Redesigning a nanobody against an anti-sigma factor antagonist from Virgisporangium

The target is an anti-sigma factor antagonist from Virgisporangium; the sequence used may be one domain of it.

Target sequence: MEFSITTRRLSGGVVEIVPHGEIDLETAPELRGAVDAAFAADEPALIRVDLSDVVFVDSVGISALVGGYHTAAIRGTRLVVTDPSEFVYKQLFISGVVGLFGSPRPRTPADGDTESPEPVG

Starting nanobody, numbered sequentially along the chain: QVQLVESGGGLVQPGGSLRLSCAASGFTLSGYIASWVRQAPGEGFEWVSSILPSGIAFDGDSAKGRFTTSRDDAKNTLYLQMSNLQPEDTGVYYCATLGYSSRRRPEFSWGQGTQVTVSS

Co-folded model of the target and the binder:
């Protein structure tokens, strides 16, 4: 799957960053660059990283999100993530970053019919 | 082969301390997110703490102020220093790791757990 990022500037000072594909060693620098670029014009009120089209994230990808969070926090801007799959949510949970990123809820294909592969959180 | 082995659990009185260890083999821990997760009898899993490859650590509400997570990369070992233990801290403590994507490497590992019992 080819990686890409769509960035949208919404009303209320929201910058929405939408990665597509996998966030890993090869792609994490592009995601981090998109976060940094959110500050190129005006300080955003909020950066929202929409994970709805992200199929995989690893430790490097999570580290890039944490780095982006810290960069934003230094400038007084909150960074949150939204709409992770159940699989991606598990990676966020085990990494301890769910609360950091605004406590996103995992999305489900049909609003609640998909179970986690295991009950271990 | 990849393996995580927790140790250091045991029986301790309320207010006591324990140091848990998680020895990693078959991979180098420093490139991984490393976490402590616990499970009380009959309960779901509760995230306790994590440490990122950068060294940044995050603690859960139950661990705040009482537990310290650290990593010794030379020994390939994750630690959890627990103090002021209370009965609600009783459970099995697991370490878990999340690595980076590779077509030749597993990216997620967990251990067998070590029992911590806090009782008078």
């Amino acid at each position: 799957m080819e990686f890409s990022i769509t960035t949208r500037r919404l009303s209320g000072g929201v910058v929405e960053i939408v990665p597509h594909g996998e966030i890993d060693l090869e792609t994490a620098p592009e995601l981090r660059g998109a976060v940094d670029a959110a500050f190129a014009a005006d300080e955003p009120a909020l950066i929202r990283v929409d994970l709805s089209d992200v199929v995989f994230v690893d430790s490097v990808g999570i580290s890039a999100l944490v780095g982006g969070y810290h960069t934003a926090a230094i400038r007084g801007t909150r960074l949150v993530v939204t709409d992770p799959s159940e699989f991606v949510y598990k990676q966020l949970f085990i990494s301890g970053v769910v609360g950091l990123f605004g406590s996103p809820r995992p999305r489900t294909p049909a609003d609640g019919d998909t179970e986690s592969p295991e009950p271990v959180g | 082969q990849v393996q995580l082995v927790e140790s250091g659990g045991g029986l301790v009185q309320p207010g006591g301390s324990l140091r848990l260890s998680c020895a990693a083999s078959g991979f180098t821990l420093s490139g991984y997110i490393a976490s402590w997760v616990r499970q009380a009898p009959g309960e779901g899993f509760e995230w306790v703490s994590s440490i990122l490859p950068s060294g940044i650590a995050f603690d859960g509400d139950s661990a705040k102020g009482r537990f310290t997570t650290s990593r010794d990369d030379a020994k390939n070992t994750l630690y959890l220093q627990m103090s002021n233990l209370q009965p609600e801290d009783t459970g099995v403590y697991y370490c878990a790791t999340l690595g980076y994507s590779s077509r030749r490497r597993p990216e997620f590992s967990w251990g067998q757990g070590t029992q911590v019992t806090v009782s008078s």

Everything said here about structure and binding, including which designs did better or worse, was computed and not measured in a laboratory.

Trial 1 tested the mutation Ser35Val in CDR1, the first of the nanobody's three binding loops. It was a much poorer predicted binder than the reference, here the starting design, which was kept. In the reference, the Ser35 side chain hydrogen-bonded to the backbone of the target's Ile94. Valine is close to serine in size but cannot form that bond, which probably accounts for the loss. The model gave no dependable placement for Val35.

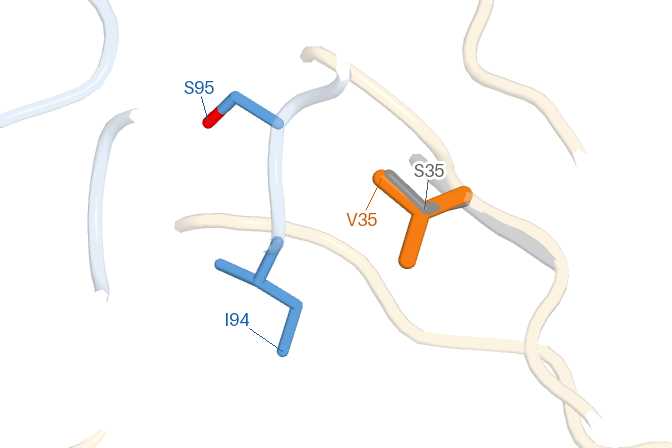
Ser35Val in close-up, with the old side chain in gray, the new one in orange, and the target's Ile94 and Ser95 in blue. Dashes in these pictures mark polar contacts in a single prediction; the description keeps to bonds found in a majority of the models.

Trial 2 made the mutation Ser50Glu in CDR2, the second binding loop. The calculation strongly disfavored it, and the reference stayed the same. The small Ser50 side chain had hydrogen-bonded to the backbone of the target's Ile94 and Ser95. Glutamate is larger and negatively charged, and probably did not fit where serine had. Its own contacts could not be read with confidence.

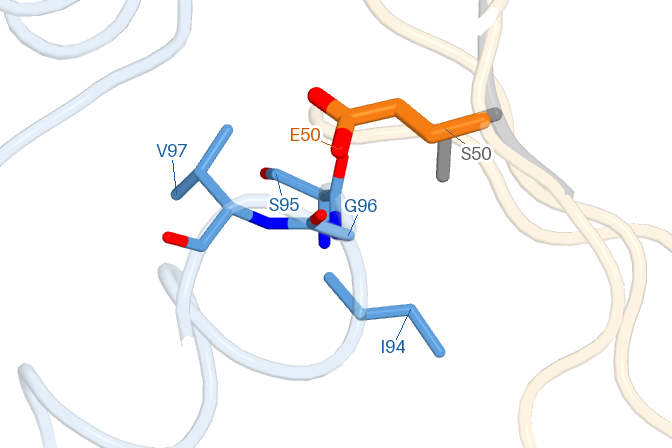
Ser50Glu, laid onto the earlier design's pose, near the target's Ile94, Ser95, Gly96 and Val97.

Trial 3 combined Ser50Trp in CDR2 with Leu98Tyr + Ser101Leu in CDR3, the third binding loop. This was a poorer predicted binder, so the reference was retained. Before the change, Ser50 bonded to the backbone of Ile94 and Ser95, Leu98 packed against the target's Gln91, and Ser101 packed against Phe56 while its backbone bonded to Asp58. None of the three new residues was placed reliably. Tryptophan's bulk at position 50 may have contributed, but the mutations were not separated.

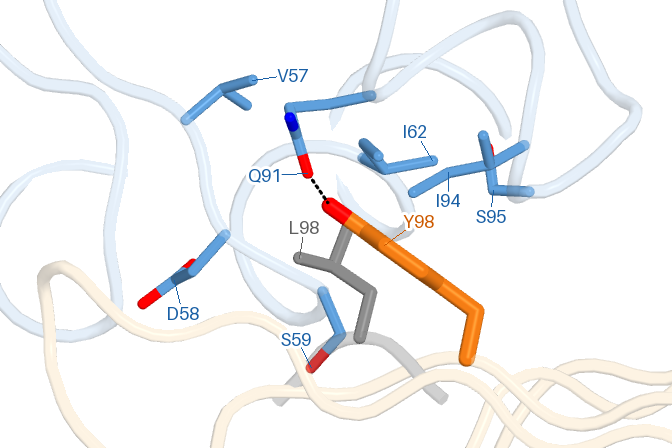
Leu98Tyr beside the target's Val57, Asp58, Ser59, Ile62, Gln91, Ile94 and Ser95.

Trial 4 paired Ser50Arg with Tyr100Phe in CDR3. The pair was expected to hurt binding badly and was not carried forward. Arginine replaced the small, hydrogen-bonding Ser50 with a long, positively charged side chain, while Phe100 lacked the hydroxyl of Tyr100, which had packed against the target's Asp58. The new positions were uncertain. Size at position 50 is a plausible cause, though the part played by Phe100 is unknown.

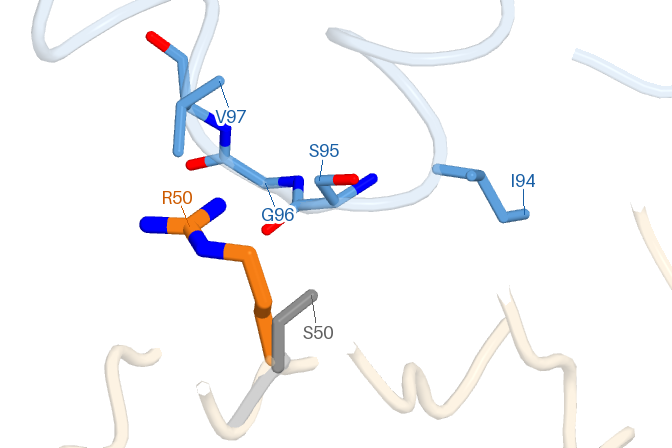
Ser50Arg, laid onto the earlier design's pose, near the target's Ile94, Ser95, Gly96 and Val97.

Trial 5 joined Ser50Gln to Phe108Leu, the latter in CDR3. It ranked far below the reference by prediction, and neither mutation was kept. Glutamine is uncharged and can hydrogen-bond, but it is considerably larger than serine, which may be why it did not replace Ser50 successfully. Phe108 had packed against the target's Ile94; whether leucine there did any harm cannot be told from this pair. Neither new side chain had a trustworthy pose.

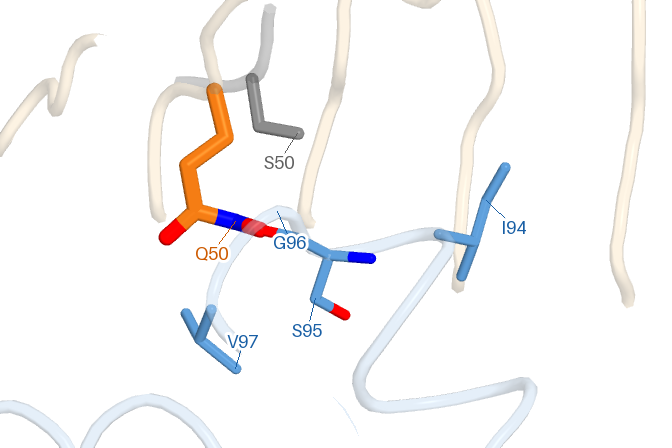
Ser50Gln close to the target's Ile94, Ser95, Gly96 and Val97.

Trial 6 changed one CDR2 residue, Phe58Leu. The calculation favored it, and the design carrying Leu58 became the reference. Phe58 had packed against the target's Val66 and Leu100. Leu58 instead made only light contact with Ser95, Gly96 and Val97. The gain therefore did not come with more contact at this position; a smaller greasy side chain may simply have been easier to accommodate than the aromatic ring.

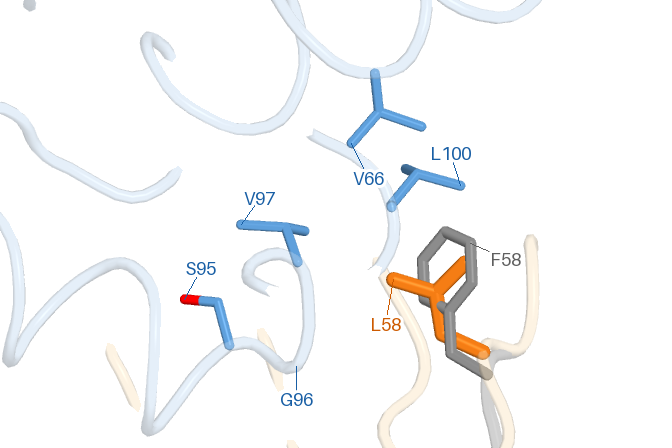
Phe58Leu with the target's Val66, Ser95, Gly96, Val97 and Leu100.

Trial 7 brought together Ile33Gln in CDR1 and Ser50Glu + Leu52Pro in CDR2. The combination was a far poorer predicted binder, and the reference did not change. Ile33 had packed against the target's Ser59, Ile62 and Ser95, Ser50 had bonded to the backbone of Ser95, and Leu52 had packed against Val66. Putting polar glutamine in place of greasy isoleucine probably suited Ile62 poorly. The new contacts were unresolved, and the three effects cannot be divided.

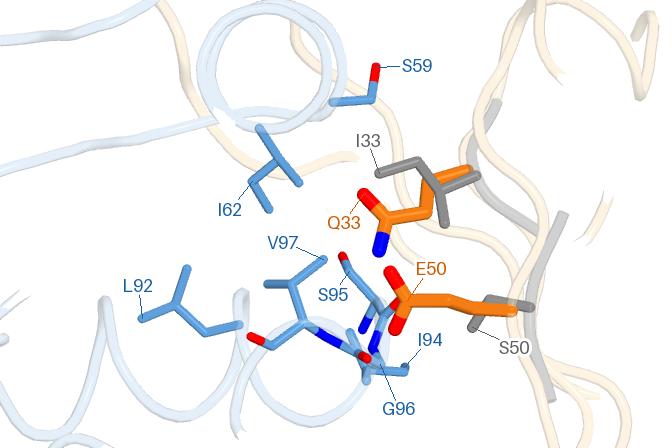
Ile33Gln and Ser50Glu, laid onto the earlier design's pose, with the target's Ser59, Ile62, Leu92, Ile94, Ser95, Gly96 and Val97.

Trial 8 returned to position 108 in CDR3 with Phe108Thr alone. It was a better predicted binder, and Thr108 joined Leu58 in the reference. Phe108 had packed against the target's Lys90, Gln91 and Ile94, whereas Thr108 only brushed Gln91 and Ile94. Again the improvement came with less contact. Threonine is smaller and more polar, which may suit a spot bordered by Lys90 and Gln91.

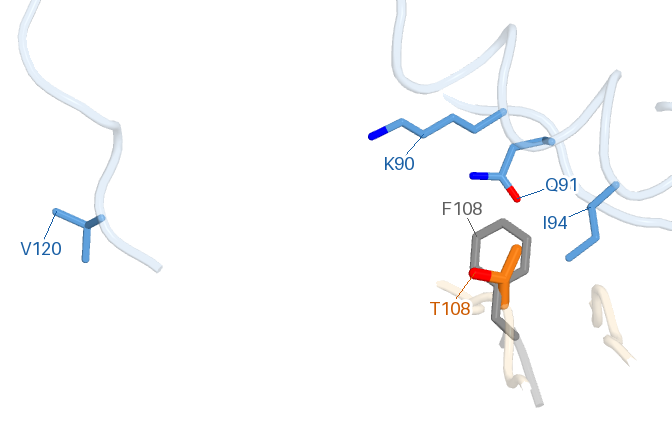
Phe108Thr beside the target's Lys90, Gln91, Ile94 and Val120.

Trial 9 introduced Gly31Tyr + Ile33Tyr in CDR1 and Ser50Asn in CDR2. Together they were predicted to weaken binding severely, and the reference was left alone. Gly31 had grazed the target's Ser59, Ile33 had packed against Ser59, Ile62 and Ser95, and Ser50 had bonded to the backbone of Ser95. All three replacements were larger, so crowding is a reasonable suspicion, but no reliable pose was available to confirm it.

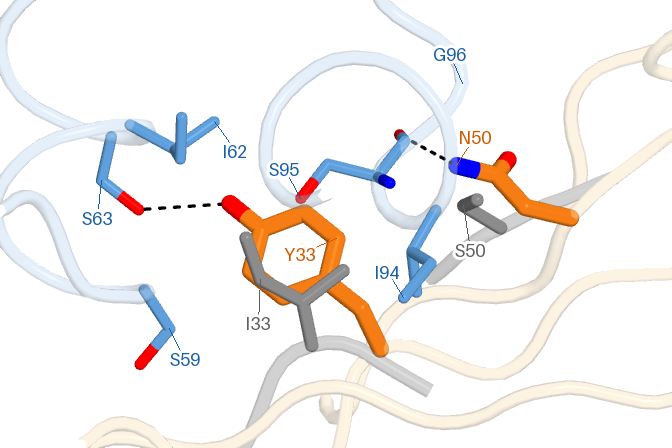
Ile33Tyr and Ser50Asn near the target's Ser59, Ile62, Ser63, Ile94, Ser95 and Gly96.

Trial 10 combined Ile33Arg in CDR1 with Leu98Ala + Ser101Arg in CDR3. The calculation disfavored this set by a wide margin, and the reference remained in place. Ile33 and Leu98 had both packed against the target's Ser59, with Ile33 also meeting Ile62 and Ser95, and Leu98 meeting Asp58 and Gln91. Ser101's backbone had bonded to Asp58. The likely cost was greasy surface: one such side chain became charged and another was cut short. The new contacts could not be established.

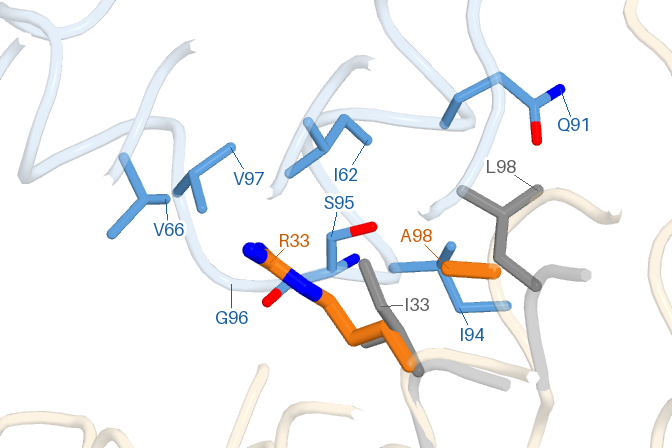
Ile33Arg and Leu98Ala, laid onto the earlier design's pose, with the target's Ile62, Val66, Gln91, Ile94, Ser95, Gly96 and Val97.

Trial 11 changed Tyr32Arg in CDR1, Pro53Glu in CDR2 and Arg103Pro in CDR3. The trio was expected to hurt, and none of it was adopted. Tyr32 and Arg103 had made no steady target contact, and Pro53 had only grazed Ser63. Arg32 now touched Ser59 lightly, Glu53 lightly met Ser59, Val60 and Ser63, and Pro103 still had no steady partner. Elsewhere, the backbones of Ile33 and Leu98 gained bonds to Ser59 and Thr108 gained one to Gln91, while the backbone pairing of Gly99 with Ser59 was lost. These contacts do not clearly explain the decline.

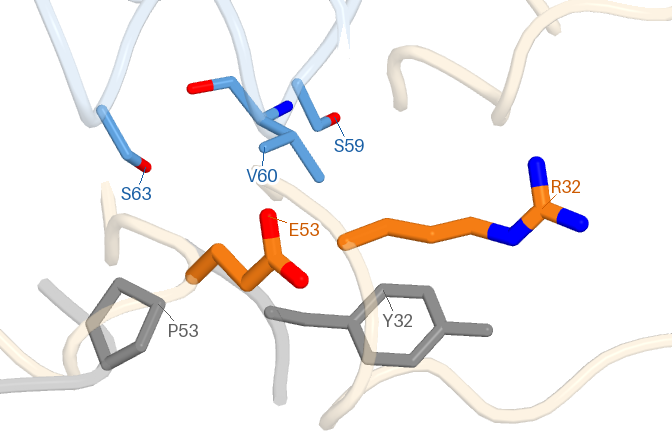
Pro53Glu and Tyr32Arg around the target's Ser59, Val60 and Ser63.

Trial 12 tried Pro53Leu in CDR2 + Glu107Val in CDR3. This pair was a better predicted binder, and both mutations entered the reference. Pro53 had barely reached Ser63, but Leu53 packed against the target's Ser59; Glu107 had lacked a steady contact, but Val107 packed against Phe56. The added greasy contact, particularly against Phe56, probably helped, though the two contributions were not isolated. Some contacts also shifted: Ser50 regained its bond to the backbone of Ile94, while Ala96 lost its packing there.

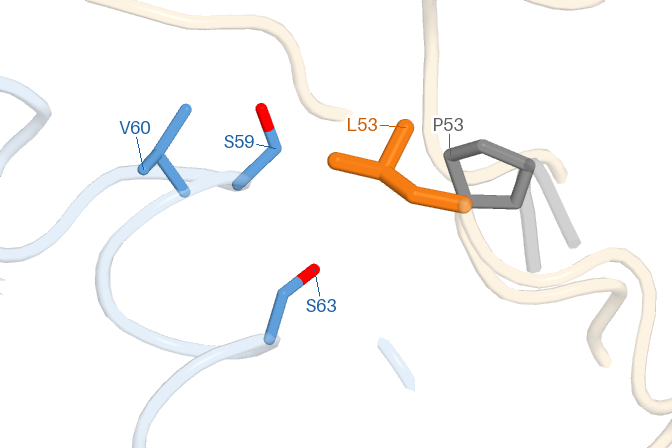
Pro53Leu, with the old binder laid onto the new pose, beside the target's Ser59, Val60 and Ser63.

Trial 13 put together Leu53Lys + Leu58Ala in CDR2 and Tyr100Trp in CDR3. A large predicted loss followed, and the reference was not updated. Lys53 only touched Ser59 and Val60, where Leu53 had packed against Ser59. Ala58 lost the light contacts of Leu58 with Ser95, Gly96 and Val97. Trp100 packed against Asp58, but the backbone bond from position 100 to Ser59 disappeared, as did Leu52's packing on Val66. Less greasy contact in CDR2 may explain part of the result; the share of each mutation is unknown.

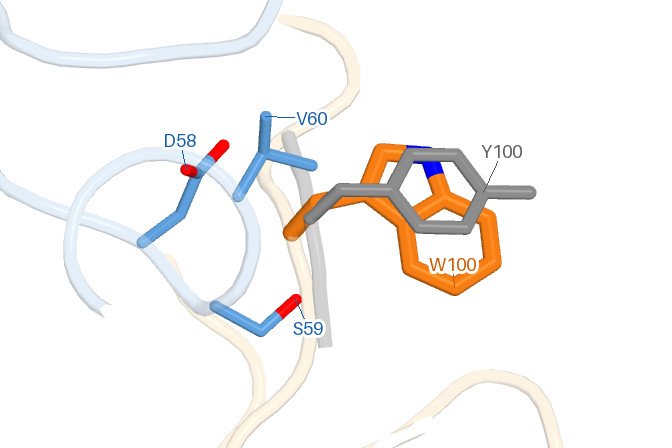
Tyr100Trp with the target's Asp58, Ser59 and Val60.

Trial 14 made the CDR2 mutation Ile56Leu. The prediction was essentially level with the reference, which was kept. Ile56 had no steady target contact, and Leu56 added only a slight touch on His70. Two greasy side chains of the same size at the margin of the interface would be expected to differ little.

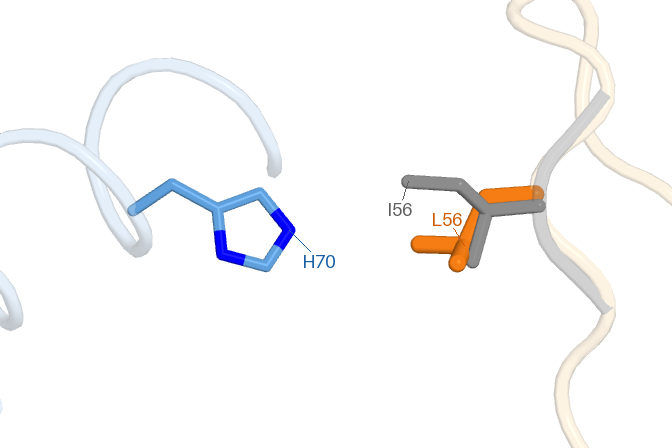
Ile56Leu near the target's His70.

Trial 15 tested Leu98Gly in CDR3 by itself. It was a much poorer predicted binder, so Leu98 was retained. Leu98 had packed against the target's Asp58, Ser59 and Gln91; Gly98, having no side chain beyond a hydrogen, merely touched Gln91. The damage spread, with Ser50 losing its bond to the backbone of Ile94, Leu52 its packing on Val66, and Gly99 its backbone pairing with Ser59. Loss of the leucine side chain is the probable root.

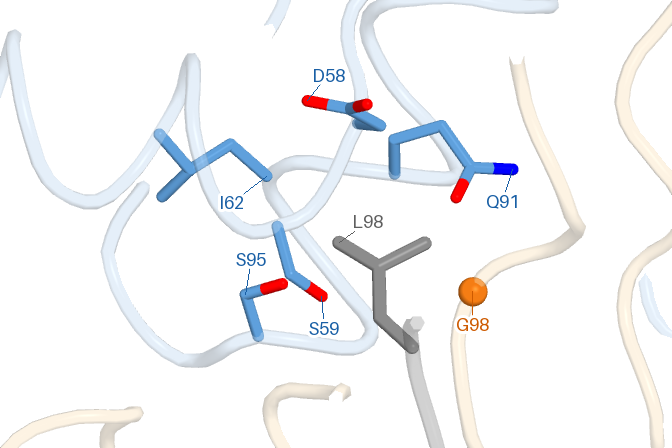
Leu98Gly beside the target's Asp58, Ser59, Ile62, Gln91 and Ser95.

Trial 16 made a subtle mutation in CDR1, Ile33Val. The calculation disfavored it, though less severely than Leu98Gly, and Ile33 stayed. Val33 still packed against Ser59 and Ser95 but no longer against the target's Ile62. Valine is one carbon shorter, which probably explains the missing contact. The backbone bond from Tyr100 to Ser59 was lost as well.

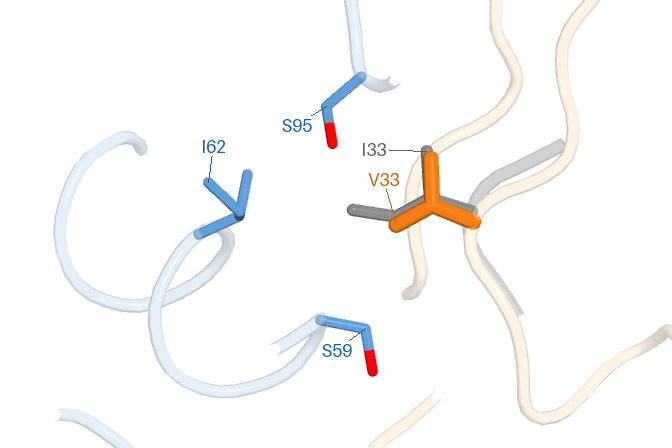
Ile33Val with the target's Ser59, Ile62 and Ser95.

Trial 17 combined Tyr32Arg in CDR1 with Tyr100Ser + Ser109Val in CDR3. It was expected to help, and all three mutations were carried into the reference. Ser100 kept the backbone bond that Tyr100 had made to the target's Ser59, so the large aromatic side chain was evidently not needed for it in the model. Positions 32 and 109 had no steady target contact before or after. The contacts therefore do not show where the gain arose.

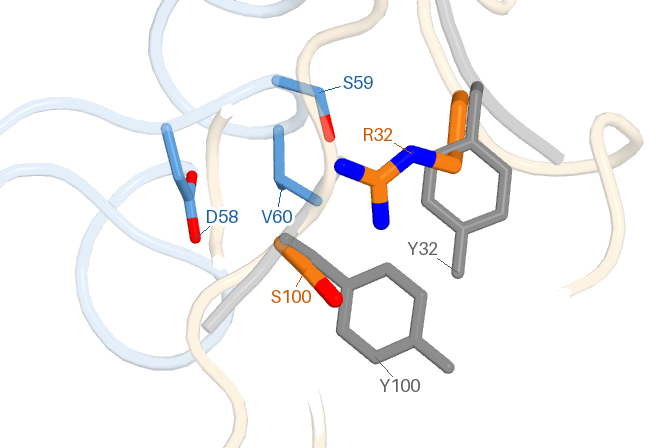
Tyr100Ser and Tyr32Arg around the target's Asp58, Ser59 and Val60.

Trial 18 joined Ser50Asp in CDR2 to Gly99Ser + Ser101Asn in CDR3. This was a far poorer predicted binder, and the reference stood. Ser50 had bonded to the backbone of Ile94 and Ser95, Gly99 had paired backbone to backbone with Ser59, and Ser101 had packed against Phe56 while its backbone bonded to Asp58. Aspartate's charge and extra size may have been unwelcome at position 50, but the poses were unreliable and the mutations were not separated.

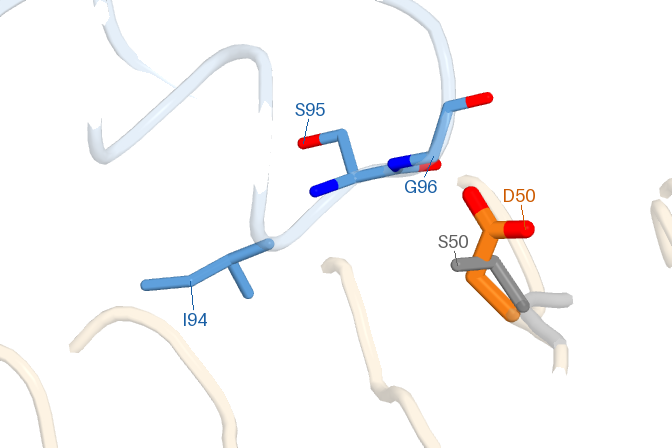
Ser50Asp, laid onto the earlier design's pose, near the target's Ile94, Ser95 and Gly96.

The best design overall was the one from trial 17, predicted to bind far better than the start. It carried Tyr32Arg + Pro53Leu + Phe58Leu + Tyr100Ser + Glu107Val + Phe108Thr + Ser109Val.

Final nanobody: QVQLVESGGGLVQPGGSLRLSCAASGFTLSGRIASWVRQAPGEGFEWVSSILLSGIALDGDSAKGRFTTSRDDAKNTLYLQMSNLQPEDTGVYYCATLGSSSRRRPVTVWGQGTQVTVSS

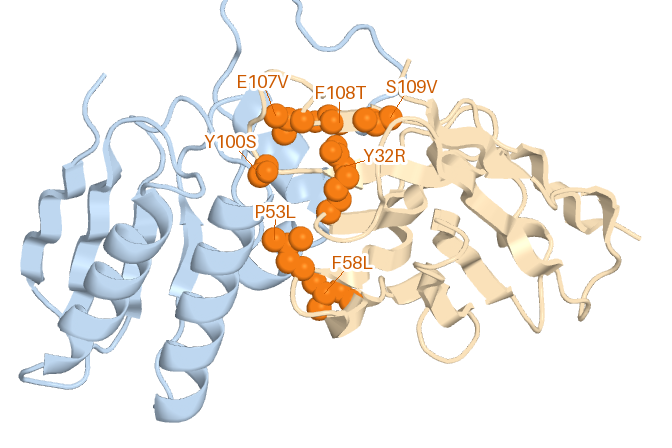
The whole final complex, with the target in pale blue, the binder in pale orange, and the side chains that differ from the start as orange spheres.

For this target, the predictions favored a binder with a few closely fitted greasy side chains beside small, hydrogen-bonding ones. Leu98 and Ile33 carried much of the greasy contact, around the target's Ser59, Ile62 and Gln91. Trimming either one alone was unfavorable, and polar, charged or aromatic replacements appeared only in combinations that also did worse. Ser35 and Ser50 were best left as serine, facing the backbone of Ile94 and Ser95. Valine failed at 35, and every replacement tried at 50 was larger and did worse, although only glutamate was tested there alone. Leucine at 58 and threonine at 108 were each favored over phenylalanine on their own, a reminder that more contact did not always mean a better prediction. Leu53 and Val107 looked useful against Ser59 and Phe56, but were supported only as a pair. Gly99, Ser100 and Ser101 offered backbone bonds to Ser59 and Asp58; serine at 100 was compatible with a gain, while changes at 99 and 101 were never tested alone. The predictions advise against bulk or charge at position 50 and against shortening Leu98 or Ile33.